The target is a cyclic phosphodiesterase from Mesangiospermae.

Target sequence: MADQEDVYSVWALPPPEVSDRIKALTATLRSEFGGPQFDPHITVVGAIRLTRESATRYLRTASESLSPYAARVAAVARGFFYQCVYLLIEPTPEVLEAGAHCSKHFGYEAPTPYMPHLSLLYGDLTEEEKEKARKRVEELDAGLVGLAFKVSSIGLFKTDTEDKSLKSWEKIEICDLK

Starting antibody Fv, numbered sequentially along each chain: VH: QVQLQQSGPGLVKPSGTLSLTCAVSGAFFDGFQNESWVRQSPGRGLEWIGGIKGSGSTNYSPSLKSRVTMSVDQPKNQFSLHLTSVTAADTAVYYCARSGLESEYWGQGTLVTVSS VL: DIQLTQSPSSLSVSVGDRVTITCRASQAIKKDLAWYQQKPGKAPKLLLYAADTLVSGVPSRFSGSGSGTDFTLTISSLQPEDFATYYCQHYSKYKFFGGGTKVEIK

Predicted structure:
Amino acid sequence: MADQEDVYSVWALPPPEVSDRIKALTATLRSEFGGPQFDPHITVVGAIRLTRESATRYLRTASESLSPYAARVAAVARGFFYQCVYLLIEPTPEVLEAGAHCSKHFGYEAPTPYMPHLSLLYGDLTEEEKEKARKRVEELDAGLVGLAFKVSSIGLFKTDTEDKSLKSWEKIEICDLK
Amino acid sequence: QVQLQQSGPGLVKPSGTLSLTCAVSGAFFDGFQNESWVRQSPGRGLEWIGGIKGSGSTNYSPSLKSRVTMSVDQPKNQFSLHLTSVTAADTAVYYCARSGLESEYWGQGTLVTVSS
Amino acid sequence: DIQLTQSPSSLSVSVGDRVTITCRASQAIKKDLAWYQQKPGKAPKLLLYAADTLVSGVPSRFSGSGSGTDFTLTISSLQPEDFATYYCQHYSKYKFFGGGTKVEIK
């Protein structure tokens, strides 16, 4: 039990006011287009199998050597197939370095290139429906493109890949950046 | 970079089961990926077999649905294809694929020959 | 099932030529169409989706057009690395491929 490994992910978190703003948007999108509910986040370490002890230790050490950084929404974009609409986060050197920093601390081999993004909608939509959803985002929140915010925390989440409802995923620890 | 590496036997006897595995490396896994299998033969060209989402939800070609199962092994970042009751008509190069946000990645292909 | 008919089935062209390949769907599919490139011994490579949206990293000499039943892939100035077979694909709940168009050196 003490040596049990679980699947974790590390997420850069928008500040509460931005998170709440995005939650309101995604709730409206889900009511109109369907799809699963999930909280706003930018993945910096994808699913990785670790003990809880190692994962929490890596989170803490990563956060102690990473300063808060600026992020900016570059676009509202359509994705492939099931990944319908997302916010592209401008891949500035600061944003890319934060992702690389976290990956290094967790021993995670990130994809190259890393594409920082914040998903808004998943579903089995036609291309016409995806474009309607993308435009709907711009209608619901015209100030979203160009929005800048400060990432001041990262979180460790247990992401149970066998629970497709996402209801069993669990926040383990949130660390403020220094 | 994202890579898909296929494994599995290249020779299967008639009425047997074709089993292939695709291992993914260099990719984020967040449970929302869309993974699929496609086969290609000289007589029927490219044919989509089916797909499986990170949620575990499957969707199979109607013509193959009765003989196909797909599964994921999320801790190993692998997904698999099983096709039962094979005949010579199932001889083909089999490809796995994963769809991302801006690109789609394919395995190297596995020739599976159905022969006695 | 939706059938996709590509034409021509093959063509012989020279470097620098403008190449046009067509794909016709047996029923209206709006813009739910992708184009793939495949070289011998290799897996297909996605070039475009949504009829006209270029995948990141694909050269701008590739373009797509169409909606409904008639779709076109265009290579504005063929390069040596563009000799390949091209497939259209409709995607919905199910996926269907065209028969392919082989682009070969004249």

Every structure and effect described here is a prediction, and none rests on binding measurements.

## Mutant 1

Q: Heavy-chain Gly31, in CDR-H1, has no steady contact with the target. What does Gly31Val do?

A: It is predicted to be harmful, so the starting design remains the current lead. No reliable pose emerges. The loop may need glycine's small size or flexibility.

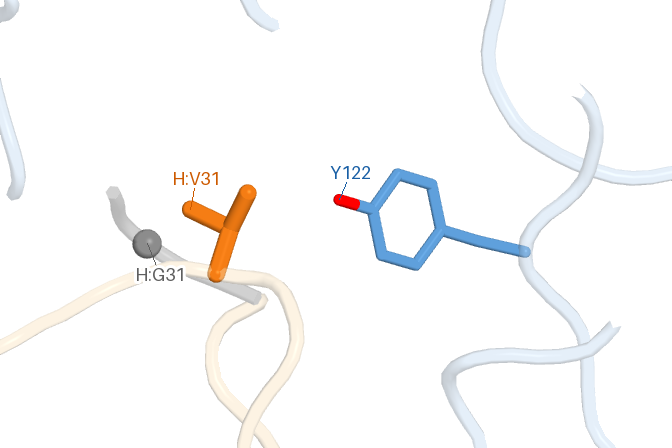
Heavy-chain Gly31Val laid onto the earlier pose near target Tyr122, with the old side chain gray, the new one orange and target residues blue. In every panel, a dashed line is a polar contact in that particular model; the text counts only contacts that most of the models share.

## Mutant 2

Q: Heavy-chain Leu101, in CDR-H3, packs against target Gln83, Tyr86, Met115 and His117, and its backbone hydrogen-bonds to Phe80 and Gln83. Light-chain Lys30, in CDR-L1, forms a salt bridge with target Glu128. How do Leu101Met and Lys30Gly fare together?

A: The mutant is predicted to bind better and becomes the current lead. Met101 keeps the packing and the Phe80 bond, though not the Gln83 bond. The salt bridge disappears, and light-chain Asp32 now lies near the like-charged target Glu127. Flexible methionine may fit its hydrophobic surroundings better, but neither edit is tested alone.

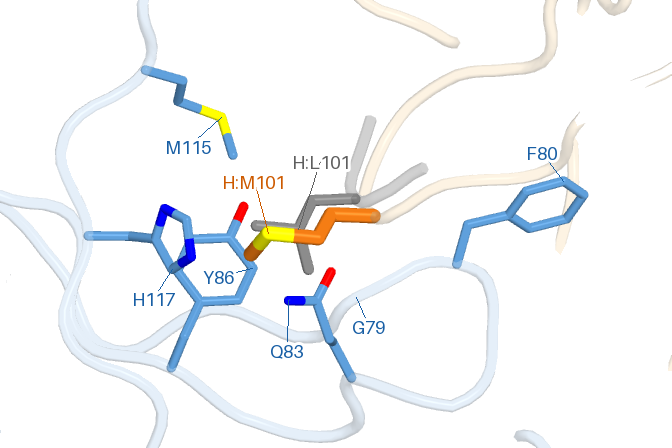
Heavy-chain Leu101Met with target Phe80, Gln83, Tyr86, Met115 and His117.

## Mutant 3

Q: Heavy-chain Gly100 grazes target Phe80 and Phe81, while heavy-chain Glu102 hydrogen-bonds to target Tyr86 and contacts Met115. Light-chain Asp32 rests against target Thr126 and Glu127, bonding to the latter's backbone. What follows from Gly100Tyr, Glu102Phe and Asp32Tyr?

A: The set is predicted to be severely damaging and is dropped. The model cannot place the binder with confidence. Three new aromatic rings may crowd the interface, though the culprit is unknown.

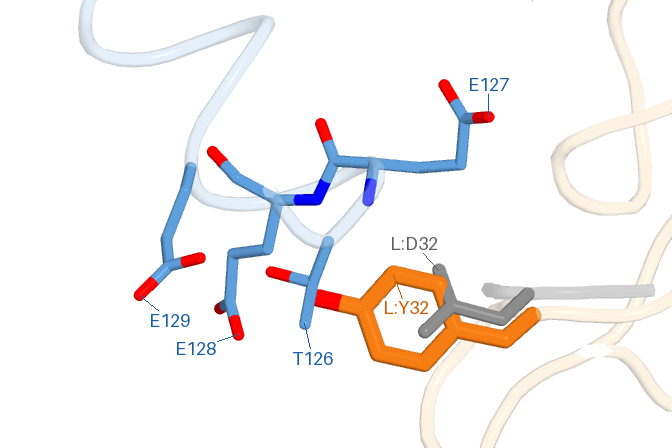
Light-chain Asp32Tyr laid onto the earlier pose beside target Thr126, Glu127 and Glu128.

## Mutant 4

Q: Heavy-chain Phe28, in CDR-H1, lies against target Thr43, Gly46, Tyr108 and Pro111. Light-chain Lys31 brushes target Glu127. What about Phe28Asn with Lys31Asn?

A: This pair is predicted to bind far worse, and the current lead stands. No dependable pose is found. Losing hydrophobic packing at heavy-chain 28 is a plausible cause, but the light-chain edit may contribute.

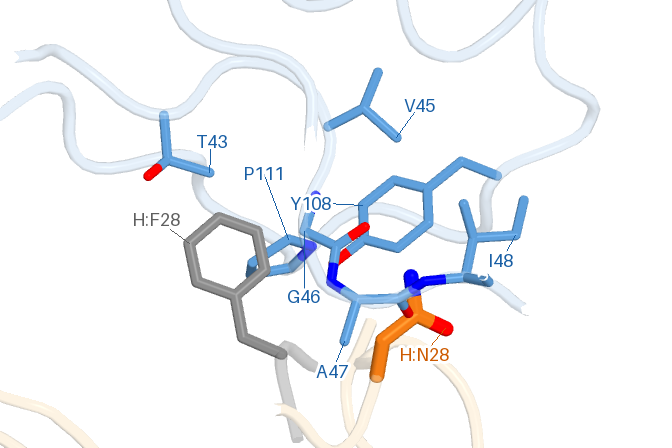
Heavy-chain Phe28Asn laid onto the earlier pose among target Thr43, Gly46, Tyr108 and Pro111.

## Mutant 5

Q: Light-chain Asp32, in CDR-L1, contacts target Thr126 and bonds to the backbone of Glu127, a helix residue sharing its charge. How does Asp32Asn fare?

A: The edit is predicted to be damaging and is not kept. Asn32 retains the hydrogen bond and removes the like charge, but leaves Thr126. Heavy-chain Phe28 also shifts toward target Val7 and Ala47. These contacts offer no clear explanation.

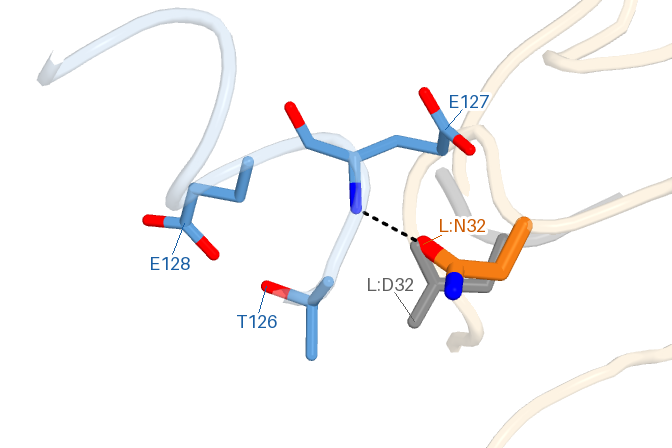
Light-chain Asp32Asn with target Thr126, Glu127 and Glu128.

## Mutant 6

Q: Heavy-chain Ala27 skims target Tyr108 and Pro111, heavy-chain Gly54 skims target Thr161, and heavy-chain Glu102 contacts target Tyr86 and Met115. What do Ala27Trp, Gly54Asp and Glu102Asn do together?

A: The trio is predicted to be advantageous and gives the new current lead. Yet all three touch the target only lightly: Trp27 at Pro111, Asp54 at Glu162, and Asn102 at Phe80, Tyr86 and Met115. The hydrogen bond to Tyr86 is gone. The contacts neither explain the gain nor single out an edit.

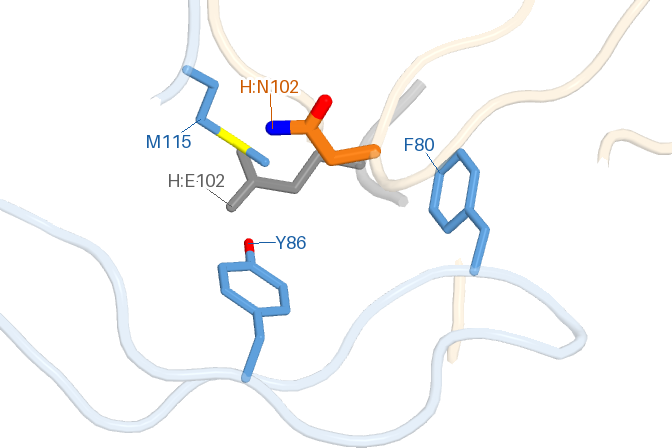
Heavy-chain Glu102Asn with target Phe80, Tyr86 and Met115.

## Mutant 7

Q: Heavy-chain Phe28 now sits against target Val45, Gly46 and Pro111. What is the effect of Phe28Leu?

A: This edit is predicted to be helpful and is carried forward. Leu28 settles against target Val7, Ala47, Ile48 and Arg49, mostly strand residues. A smaller, branched hydrophobic side chain probably fits this largely aliphatic patch better than a ring.

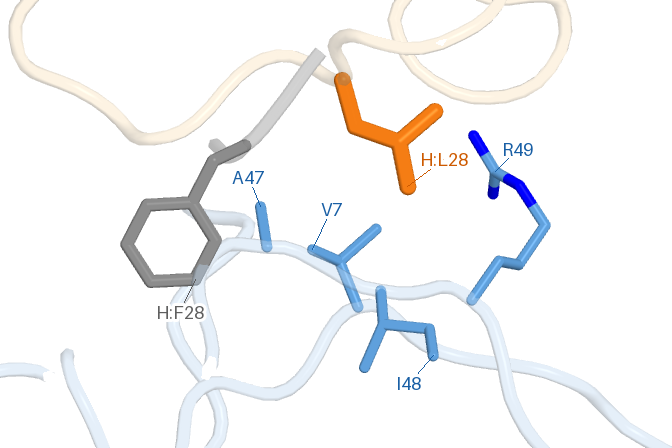
Heavy-chain Phe28Leu with target Val7, Ala47, Ile48 and Arg49, the old binder laid onto the new pose.

## Mutant 8

Q: Heavy-chain Asn34, in CDR-H1, contacts target Phe81. Light-chain Lys31 grazes target Glu127, and light-chain Asp32 bonds to its backbone. How do Asn34His, Lys31Leu and Asp32Asn fare?

A: The combination is predicted to be very harmful and is discarded. His34 still meets Phe81, Leu31 brushes target Arg78 and Glu127, and Asn32 keeps its bond but leaves Thr126. Replacing a positive charge near Glu127 with a hydrophobic group may add to the cost of Asp32Asn.

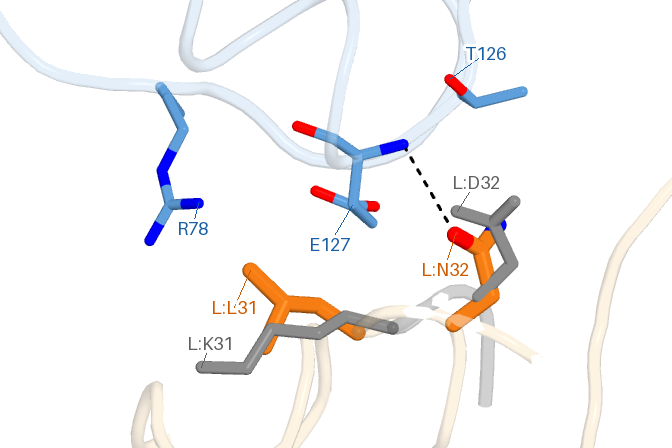
Light-chain Asp32Asn and Lys31Leu with target Arg78, Thr126 and Glu127.

## Mutant 9

Q: With heavy-chain Asn34 against target Phe81, what does Asn34His do alone?

A: It is predicted to be tolerated, with no real gain, so the current lead stays. His34 makes no steady contact, while light-chain Tyr49 picks up target Gly79. The contact from position 34 to Phe81 seems dispensable.

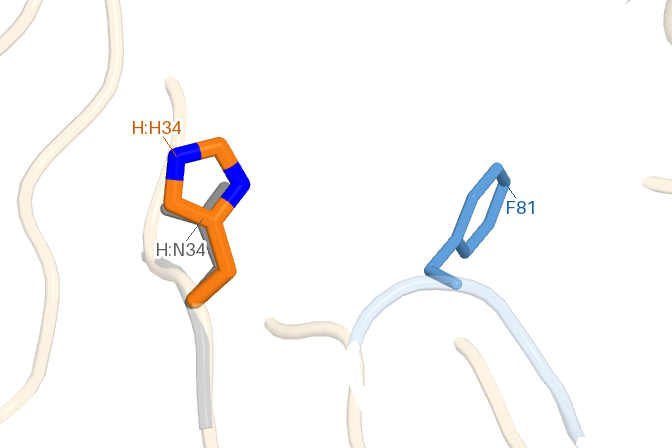
Heavy-chain Asn34His near target Phe81.

## Mutant 10

Q: Heavy-chain Phe29 lightly touches target Val7 and Ala47, and heavy-chain Tyr105, in CDR-H3, hydrogen-bonds to the backbone of target Pro111. What comes of Phe29Leu with Tyr105His?

A: The mutant is predicted to bind worse and is set aside. Leu29 keeps the same faint contacts, while His105 only brushes Pro111 and Thr112. The shorter histidine may not reach the backbone carbonyl, although Phe29Leu could also matter.

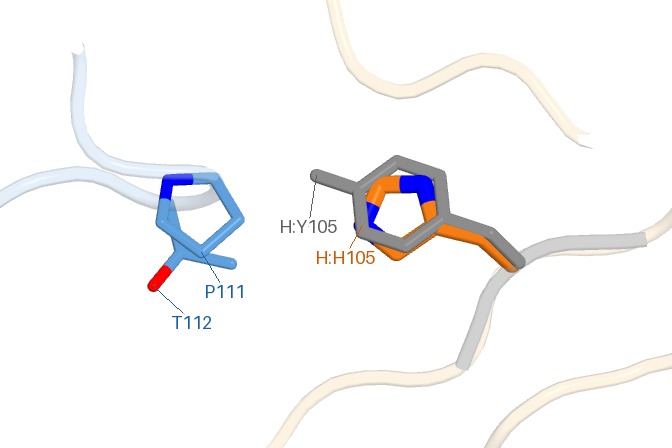
Heavy-chain Tyr105His with target Pro111 and Thr112.

## Mutant 11

Q: Heavy-chain Asn34 meets target Phe81, and light-chain Asp32 meets target Thr126 and Glu127. What if Asn34His is paired with Asp32Asn?

A: The current lead holds, as the pair is predicted to be damaging. His34 moves to target Tyr82, and Asn32 keeps both neighbours and its hydrogen bond. The single edits point to Asp32Asn, whose cost apparently goes beyond losing Thr126. The milder result than mutant 8 also implicates light-chain Lys31Leu there.

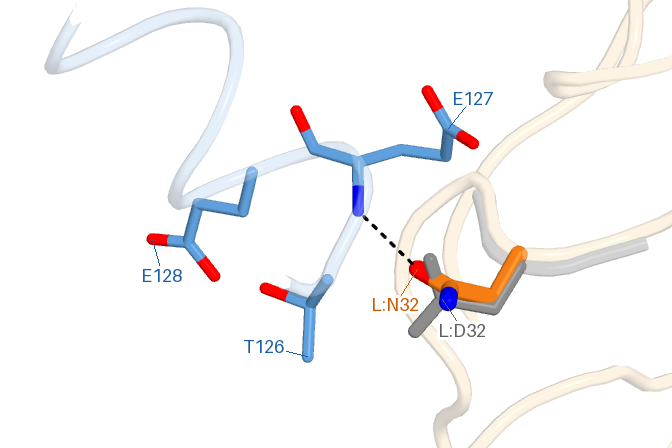
Light-chain Asp32Asn beside target Thr126, Glu127 and Glu128.

## Mutant 12

Q: Heavy-chain Gly56, in CDR-H2, makes no lasting target contact. How does Gly56Asp fare?

A: It is predicted to be harmless but no improvement, and is not adopted. Asp56 rests against target Lys164 without a salt bridge, while heavy-chain Gln74 loses its backbone hydrogen bond to target Arg49. Gain and loss may cancel.

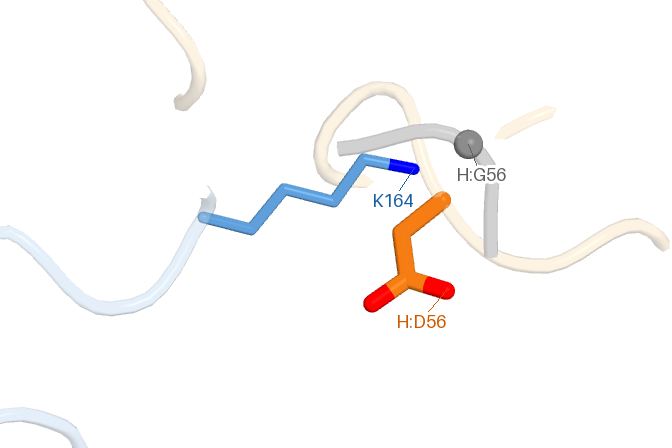
Heavy-chain Gly56Asp with target Lys164.

## Mutant 13

Q: Heavy-chain Asp30 grazes target Ala47, heavy-chain Gly56 has no steady partner, and light-chain Asp32 contacts target Thr126 and Glu127. What do Asp30Thr, Gly56Asp and Asp32Asn yield?

A: They yield a mutant predicted to bind worse, leaving the current lead unchanged. Thr30 skims target Ala47 and Thr161, Asp56 skims target Lys164, and Asn32 leaves Thr126. Heavy-chain Gln74 again loses its bond to target Arg49. Asp32Asn is the likeliest cause, though Asp30Thr is untested alone.

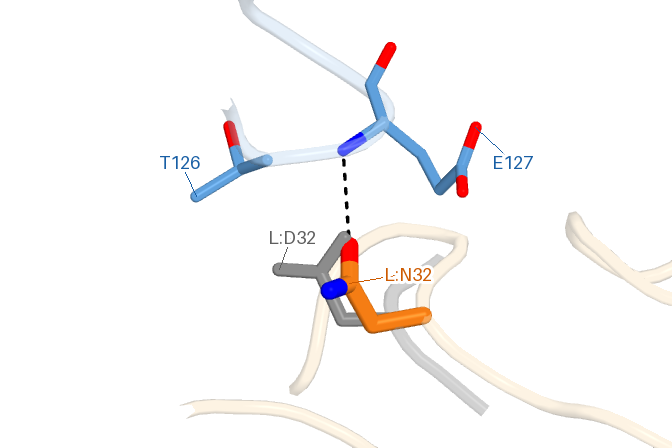
Light-chain Asp32Asn with target Thr126 and Glu127.

## Mutant 14

Q: Heavy-chain Gly31 now brushes target Leu166, and heavy-chain Asn34 contacts target Phe81. What about Gly31Tyr with Asn34Asp?

A: The pair is predicted to be highly damaging and is not retained. Asp34 stays on Phe81, and Tyr31 packs against target Ser9 and Trp169 and hydrogen-bonds to Trp11 and Thr43. However, the pose shifts, and heavy-chain Leu28 loses target Ile48 and Arg49. As with valine, added bulk at 31 may disturb the loop, though Asn34Asp could contribute.

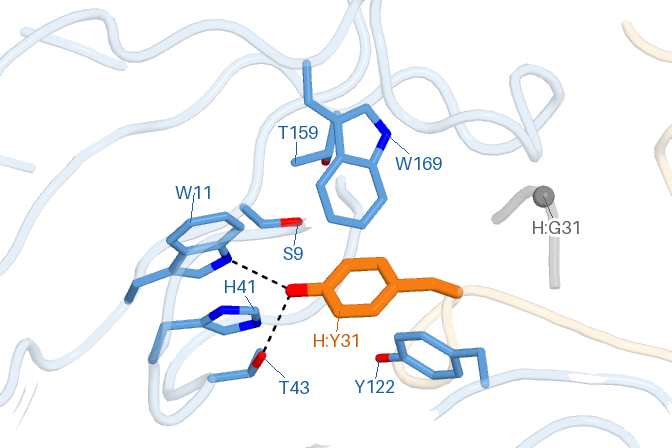
Heavy-chain Gly31Tyr with target Ser9, Trp11, Thr43 and Trp169, the old binder laid onto the new pose.

## The overall best design

Mutant 7 is the best, predicted to bind far better than the start, with a confidently modelled interface. It carries heavy-chain Ala27Trp, Phe28Leu, Gly54Asp, Leu101Met and Glu102Asn, plus light-chain Lys30Gly.

Final sequence: VH: QVQLQQSGPGLVKPSGTLSLTCAVSGWLFDGFQNESWVRQSPGRGLEWIGGIKDSGSTNYSPSLKSRVTMSVDQPKNQFSLHLTSVTAADTAVYYCARSGMNSEYWGQGTLVTVSS VL: DIQLTQSPSSLSVSVGDRVTITCRASQAIGKDLAWYQQKPGKAPKLLLYAADTLVSGVPSRFSGSGSGTDFTLTISSLQPEDFATYYCQHYSKYKFFGGGTKVEIK

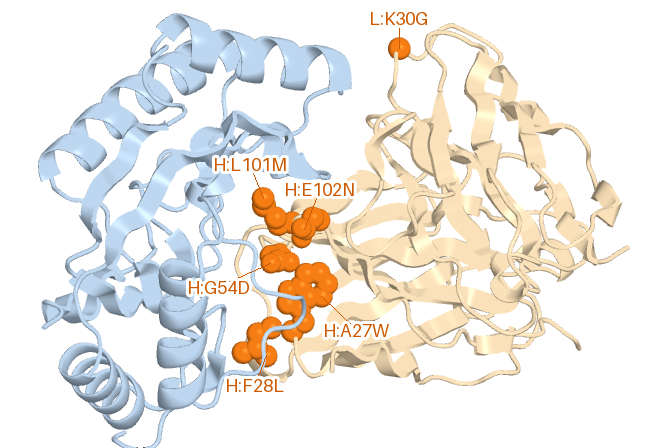
The final complex, with the target pale blue, the binder pale orange and side chains that differ from the start as orange spheres.

## What this target wants

The predictions favor hydrophobic side chains at two heavy-chain positions: leucine at 28, against target Val7, Ala47, Ile48 and Arg49, and methionine at 101, against target Gln83, Tyr86, Met115 and His117. Only the leucine's benefit is isolated. They also favor keeping light-chain Asp32 at target Glu127 despite the shared charge, and probably heavy-chain Tyr105 for its bond to target Pro111.

Several modelled contacts go untested. Heavy-chain Phe32 packs against target Tyr122 and Leu166, and heavy-chain Lys53 pairs with target Asp124. Light-chain Leu46 and Tyr49 cover target Phe80, and light-chain Tyr91 bonds to target Glu127.

Heavy-chain 34 accepts histidine, and 56 accepts aspartate. The predictions argue against enlarging heavy-chain Gly31 or putting asparagine at light-chain 32. Less certainly, they disfavor a polar residue at heavy-chain 28, leucine at light-chain 31, and adding aromatic rings together at heavy-chain 100 and 102 and light-chain 32.